Reshaping a minibinder for a ParE-like toxin protein

The starting design was a helical minibinder of 84 residues, with its first two helices laid against a ParE-like toxin domain-containing protein from Poribacteria bacterium.

Target sequence: MEHIPDEDFWEFAEKLPRKIQKRIPQKFELLRRHPRHPSLNFKKVGPRLWSIRITKGYRALALEKDDTFVWNWVGKHDEYMRRIP

Starting design: SEKRALSYLIWKHAEKYWKESEDFLENFFEAYRYLKEAYEAVKAGKPPPPPPPFFSPEVLEALRKILKAILKDMERFLRALREA

All structures and binding outcomes here were computed, and none was measured.

On the binder's first helix, W11 rested against target P5, W10 and F28. On the second, L25, F28, F29 and Y32 covered a surface around target W10 and P25. Salt bridges bordered this largely hydrophobic center. Each step altered the running best, initially this design, and was compared with it.

The first step was K19E, on helix 1, where the lysine sat near another positive charge, target R32. The predicted effect on binding was about neutral, and the substitution was not kept. The glutamate formed salt bridges with target R32 and R33 but also approached target E29, so repulsion may have offset the attraction.

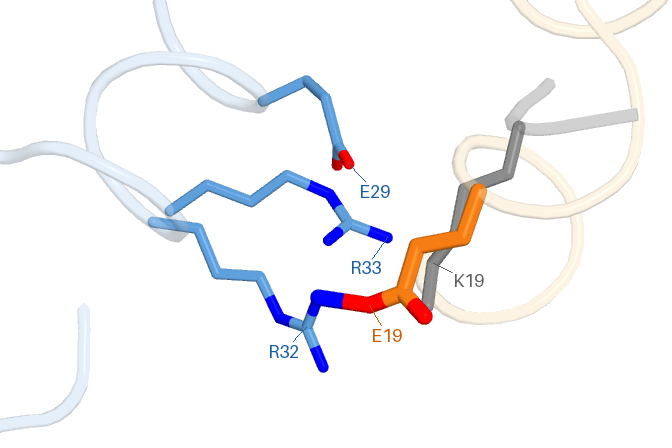
K19E beside target E29, R32 and R33, with the old side chain gray, the new one orange and target residues blue. Only one of the repeated predictions is pictured each time, with dashes for its possible hydrogen bonds; the text counts only contacts that most of the models share.

Next came L25I, F28Y and E30G on helix 2. L25 had touched target P25 and Q26, F28 had met target W10 and P25, and E30 had paired with target R18. Introducing the three lowered predicted affinity, and they were dropped. The variant could not be placed reliably, so its contacts offered no explanation.

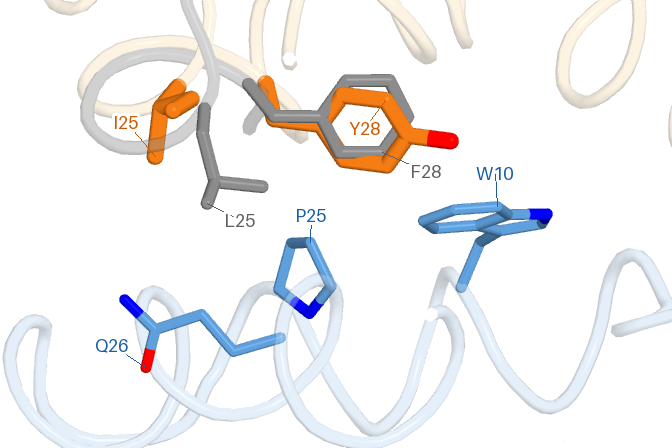
F28Y and L25I with target W10, P25 and Q26.

F29V shortened a helix 2 side chain that lay against target W10, A13, Q21, I24 and P25. Its computed effect on binding was strongly favorable, and the variant became the running best. Valine still reached target W10, Q21 and P25, and both it and binder R33 now touched target E14. The smaller residue probably let the helix settle where the ring had crowded it.

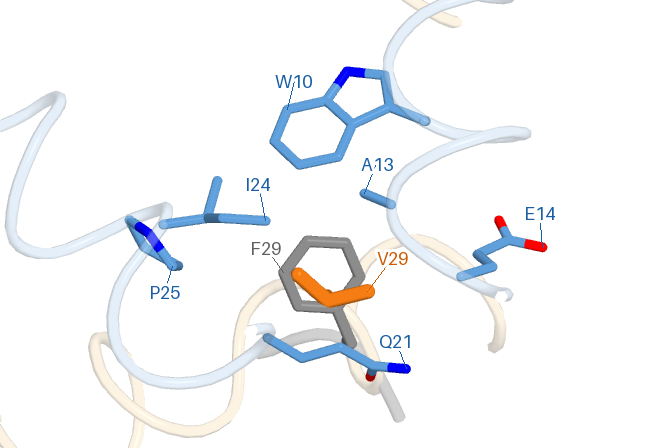
F29V among target W10, A13, E14, Q21, I24 and P25.

K19R, L25V and N27Q changed the lysine near target R32, the leucine on target P25 and Q26, and a helix 2 asparagine hydrogen-bonded to target R18. They left a much weaker predicted binder and were discarded. No dependable arrangement emerged. Shortening the leucine may have cost packing, but the three effects could not be separated.

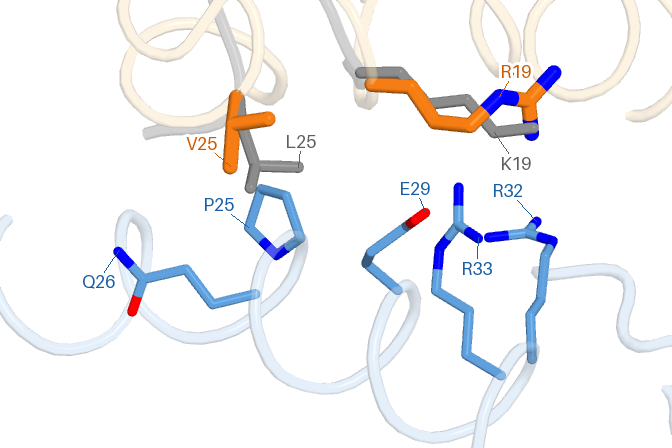
L25V and K19R with target P25, Q26, E29, R32 and R33.

The next step combined R4D and Y8F on helix 1 with Y32R on helix 2. R4 had paired with target E7, while Y8 and Y32 had touched target I4 and W10, respectively. The modelled complex was likely looser than with the running best, which stood. D4 scarcely reached target E7, F8 kept its contact, and R32 stayed on target W10 while bridging to target E7 and E14. Binder K36 switched from target E14 to E7, suggesting that charge pairs had largely been redistributed.

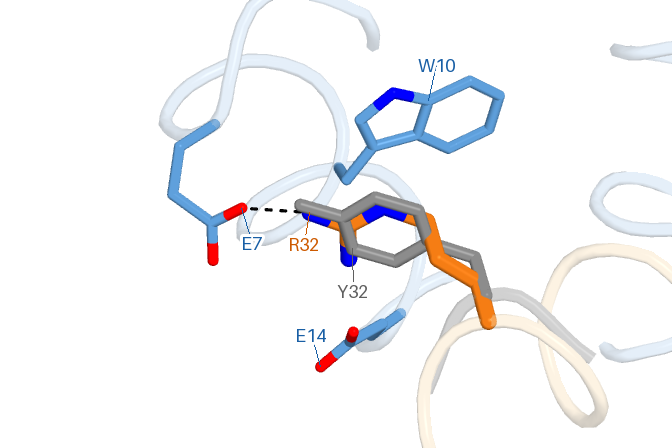
Y32R with target E7, W10 and E14.

L25V was then paired with K36R on helix 2. The leucine had covered target P25 and Q26, and the lysine had formed a salt bridge with target E14. The variant was expected to bind less avidly than the running best and was set aside. Arginine preserved the bridge, whereas valine only grazed the leucine's partners, making lost packing the likelier cause.

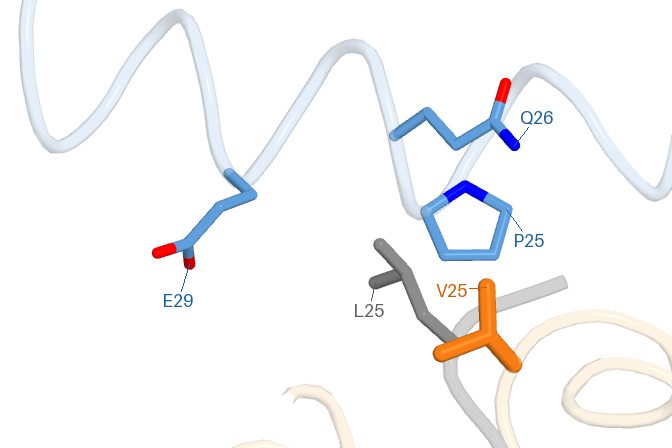
L25V with target P25, Q26 and E29.

W18F, V29F and E40R followed. W18, on helix 1, had rested on target P25, F28 and E29, and V29 on target W10, E14, Q21 and P25. E40, on helix 2, had no lasting partner. The predicted effect was unfavorable for binding, and none was kept. F18 retained only target E29, F29 added target A13, and R40 stayed unengaged. Binder W11 lost a hydrogen bond to the backbone of target H3. Renewed bulk at position 29 may have disturbed the fit, though the smaller ring at 18 could also have contributed.

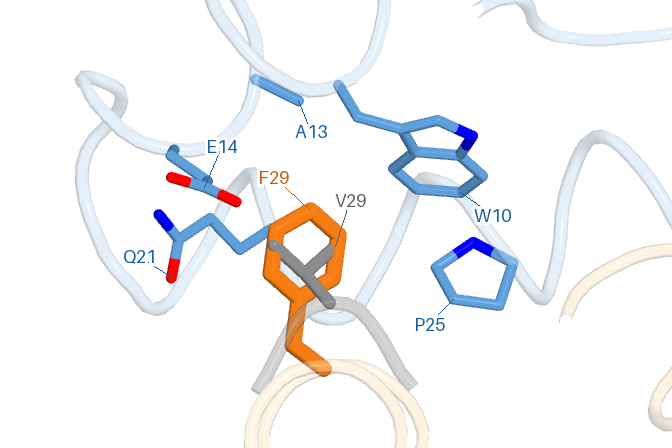
V29F with target W10, A13, E14, Q21 and P25.

K19R, L25E and F28H altered the lysine near target R32, the leucine on target P25 and Q26, and the phenylalanine on target W10 and P25. Introducing them sharply lowered predicted affinity, so the running best remained. The bound geometry was uncertain, but polar side chains plausibly suited this hydrophobic patch poorly, since burying them means stripping away water.

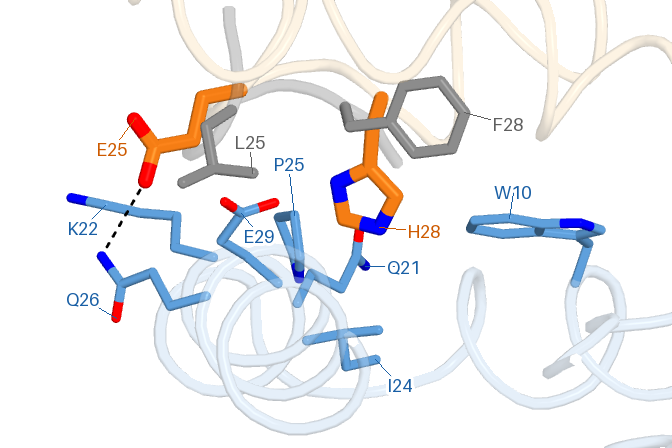
F28H and L25E with target W10, I24, P25, Q26 and their neighbors.

Another step made V29S, Y32F and F54Y. V29 had contacted target W10, E14, Q21 and P25, Y32 had leaned on target W10, and the loop residue F54 had brushed target R18. The computed effect on binding was strongly unfavorable, and the set was dropped. No trustworthy placement was found. Serine may have been too small and polar to replace valine, although it was not tested alone.

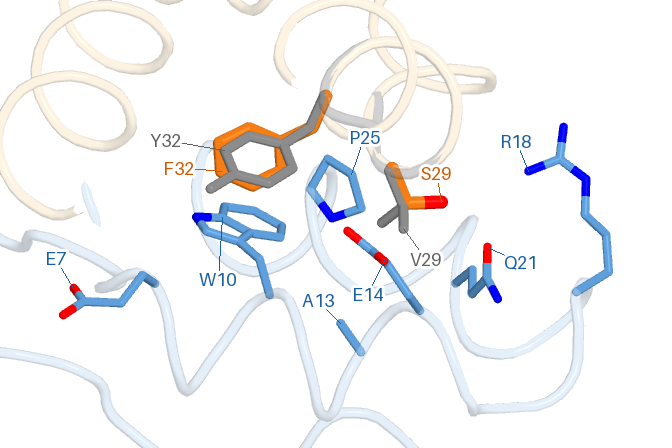
V29S and Y32F, laid onto the earlier design's pose, with target W10, A13, E14, Q21 and P25.

E30L, K36R and R76E came next. E30 had only skimmed target R18 and Q21, K36 had paired with target E14, and R76, on helix 3, had made no steady contact. Together they left a stronger predicted binder, and all were carried forward. L30 lay against target R18, R36 kept the bridge, and E76 remained unpartnered, while binder K3 gained a salt bridge with target E11. Leucine may have suited the hydrocarbon stretch of the target arginine, but the credit belonged to the group.

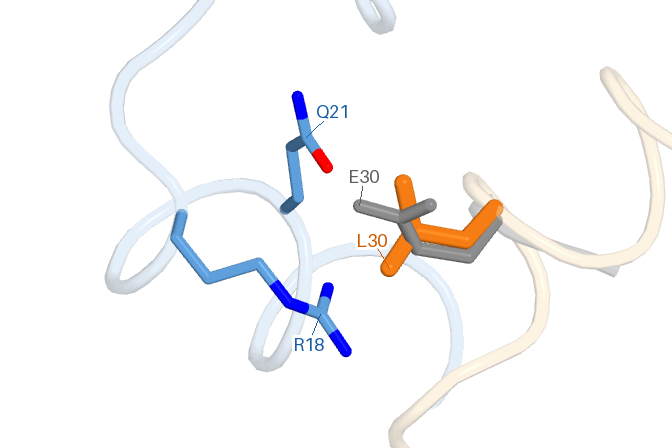
E30L with target R18 and Q21.

K3H and R4K on helix 1 were joined by E26L on helix 2. K3 and R4 had both touched target E7, K3 had also paired with target E11, and E26 had made a backbone hydrogen bond to target R18. The complex was predicted to be far looser than with the running best, and the variant was discarded. Losing the charge at position 3 or 26 might have mattered, but without a reliable structure the cause stayed open.

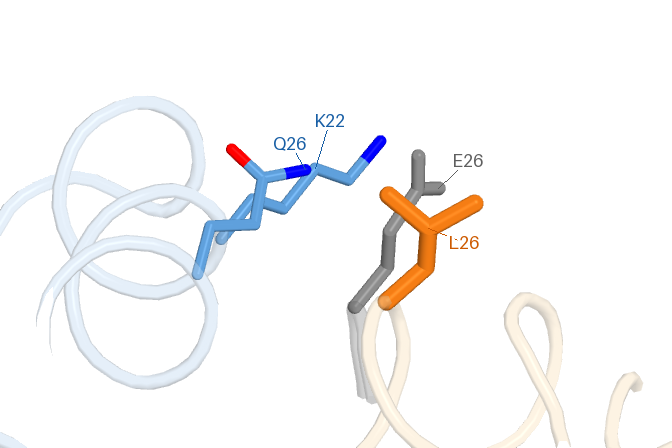
E26L, laid onto the earlier design's pose, with target K22 and Q26.

R4D, K19L and L25A replaced the arginine on target E7, the lysine near target R32 and the leucine on target P25 and Q26. This variant was expected to bind far less avidly than the running best and was not kept. L19 reached target E29, but D4 hardly met target E7 and A25 hardly met target P25. Binder Y32 and R36 gained polar contacts with target E7, while W11 lost its hydrogen bond. The additions apparently could not make up for the losses.

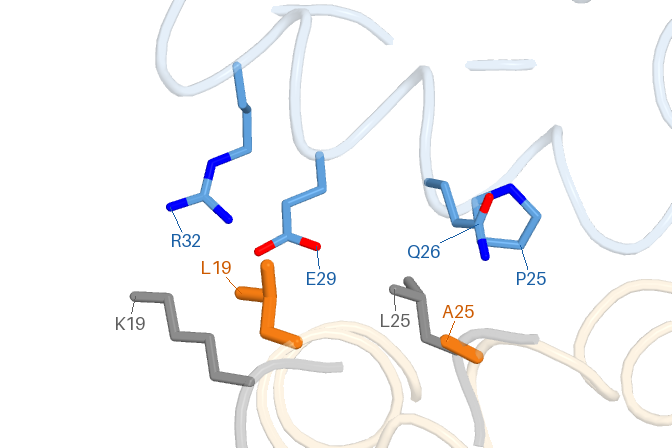
K19L and L25A with target P25, Q26, E29 and R32.

V29F was then tried alone, at a valine that now touched target W10, A13, E14 and Q21. The predicted effect was strongly unfavorable for binding, and valine stayed. Although the variant had no well-defined placement, the result mirrored the earlier F29V step and supported the idea that this site had little room for a ring.

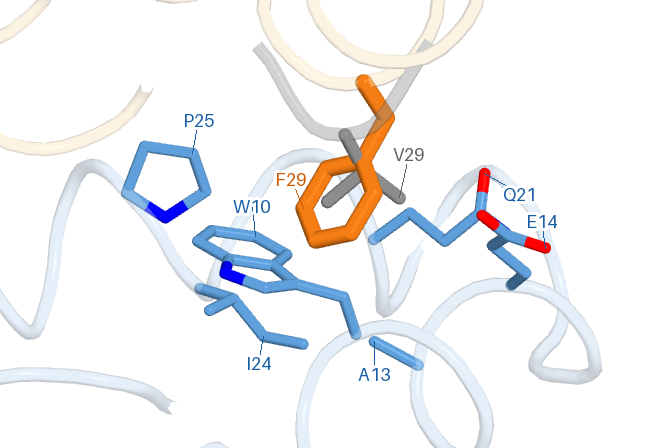
V29F among target W10, A13, E14, Q21, I24 and P25.

R4K, on its own, exchanged the arginine against target E7 for another positive residue. Introducing it kept predicted affinity about the same, and the running best was unchanged. Lysine made only glancing contact with target E7, so close packing there seemed dispensable. This also pointed toward K3H, E26L or the combination as the source of their earlier loss.

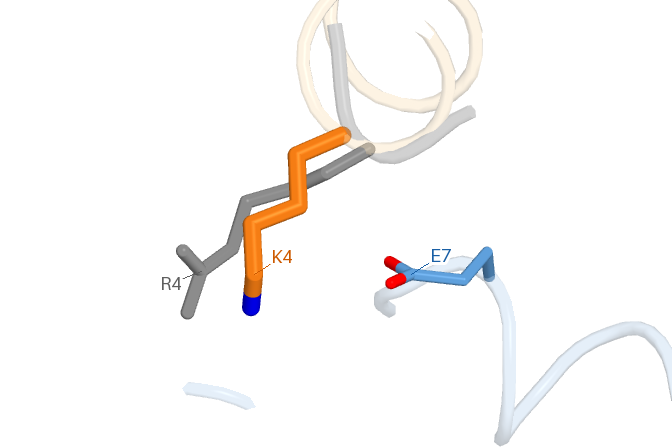
R4K with target E7.

W11F changed the helix 1 tryptophan that lay on target P5, W10 and F28 and hydrogen-bonded to the backbone of target H3. Its computed effect on binding was strongly unfavorable, and tryptophan was retained. Phenylalanine kept the hydrophobic partners and added target R32, but the binder shifted. K3 and S7 lost their packing on target E7, K3 lost its salt bridge, and binder E15 approached the like-charged target E29. Tryptophan's larger ring and its NH donor, which phenylalanine lacks, probably held the helix in position.

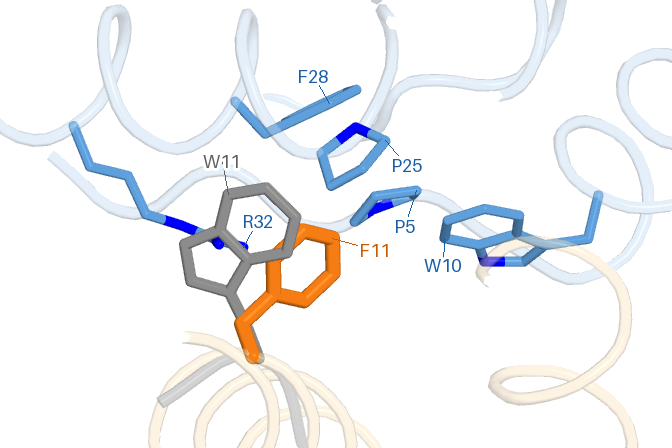
W11F, with the old binder laid onto the new pose, beside target P5, W10, P25, F28 and R32.

L25A alone trimmed the leucine on target P25 and Q26 to a methyl group. It left a much weaker predicted binder and was dropped. Alanine scarcely reached target P25. Elsewhere, binder E26 met target K22, E15 neared target E29, and K3 lost its bridge to target E11. The site appeared to need a longer nonpolar side chain, consistent with the earlier steps that shortened it.

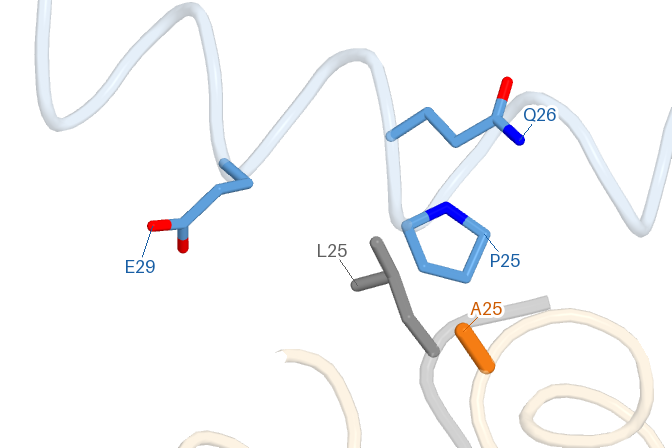
L25A with target P25, Q26 and E29.

W18F and K19E changed neighbors on helix 1, where W18 had touched target F28 and E29 and K19 had faced target R32. The modelled complex was likely tighter than with the running best, and both substitutions were kept. F18 rested on target E29. E19, though near that same acid, bridged to target R32 and R33, while binder E15 lost its bridge to target R32. Neither substitution had been part of a gain before, so the benefit may have depended on their pairing or on the changes adopted in between.

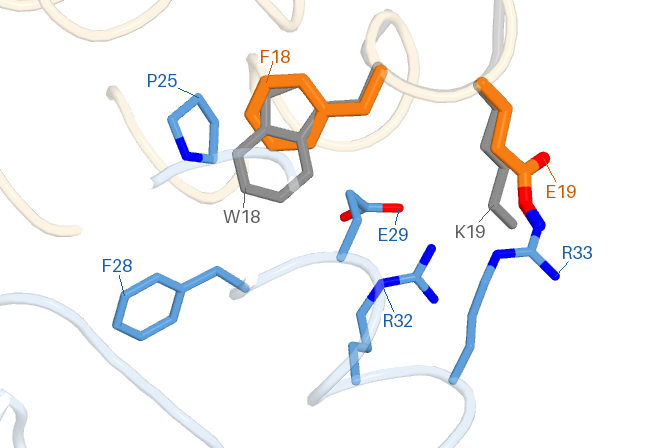
K19E and W18F with target P25, F28, E29, R32 and R33.

K3R, L25M and K65R altered the lysine on target E7, the leucine on target P25 and Q26, and a helix 3 lysine with no steady partner. The variant was expected to bind about as well as the running best and was not adopted. Methionine preserved the leucine's contacts, probably because it was long and nonpolar enough. R3 only brushed target E7, and R65 stayed unengaged. Binder F18 gained contact with target P25, while W11 lost its hydrogen bond.

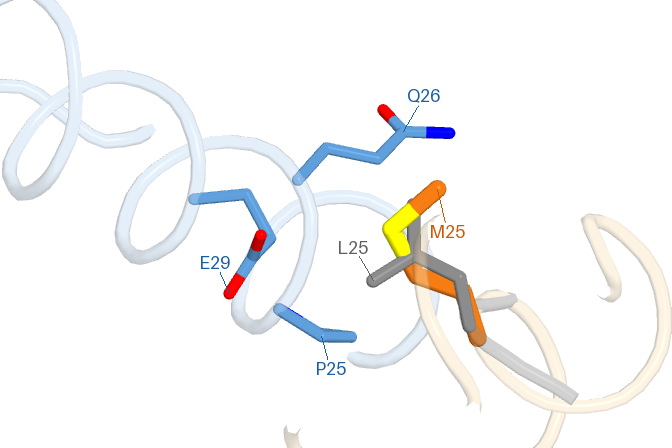
L25M with target P25, Q26 and E29.

The overall best design carried W18F, K19E, F29V, E30L, K36R and R76E. It was predicted to bind far better than the start, with a confidently modelled interface.

Final design: SEKRALSYLIWKHAEKYFEESEDFLENFVLAYRYLREAYEAVKAGKPPPPPPPFFSPEVLEALRKILKAILKDMEEFLRALREA

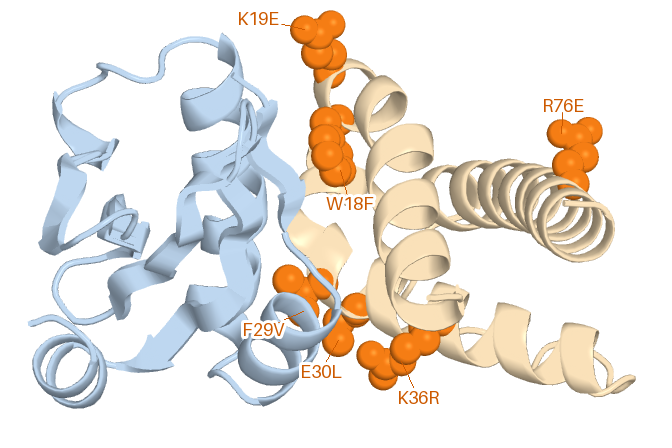
The whole final complex, with the target pale blue, the binder pale orange and side chains that differ from the start as orange spheres.

The predictions favored a closely fitted hydrophobic center over target W10 and P25. The clearest preferences in the binder were tryptophan at 11, able to both pack and hydrogen-bond, a long nonpolar residue such as leucine or methionine at 25, and compact valine at 29. Binder F28 and Y32 completed this surface, although they were only ever changed alongside other residues.

Around that center, the favored combinations placed binder F18 on target E29, E19 beside target R32 and R33, L30 against target R18, and R36 opposite target E14. The predictions argued against phenylalanine at 11 or 29, against a short side chain at 25 and, less directly, against polar replacements at 25, 28 or 29. New salt bridges alone did not ensure a predicted gain, particularly where a like charge lay nearby.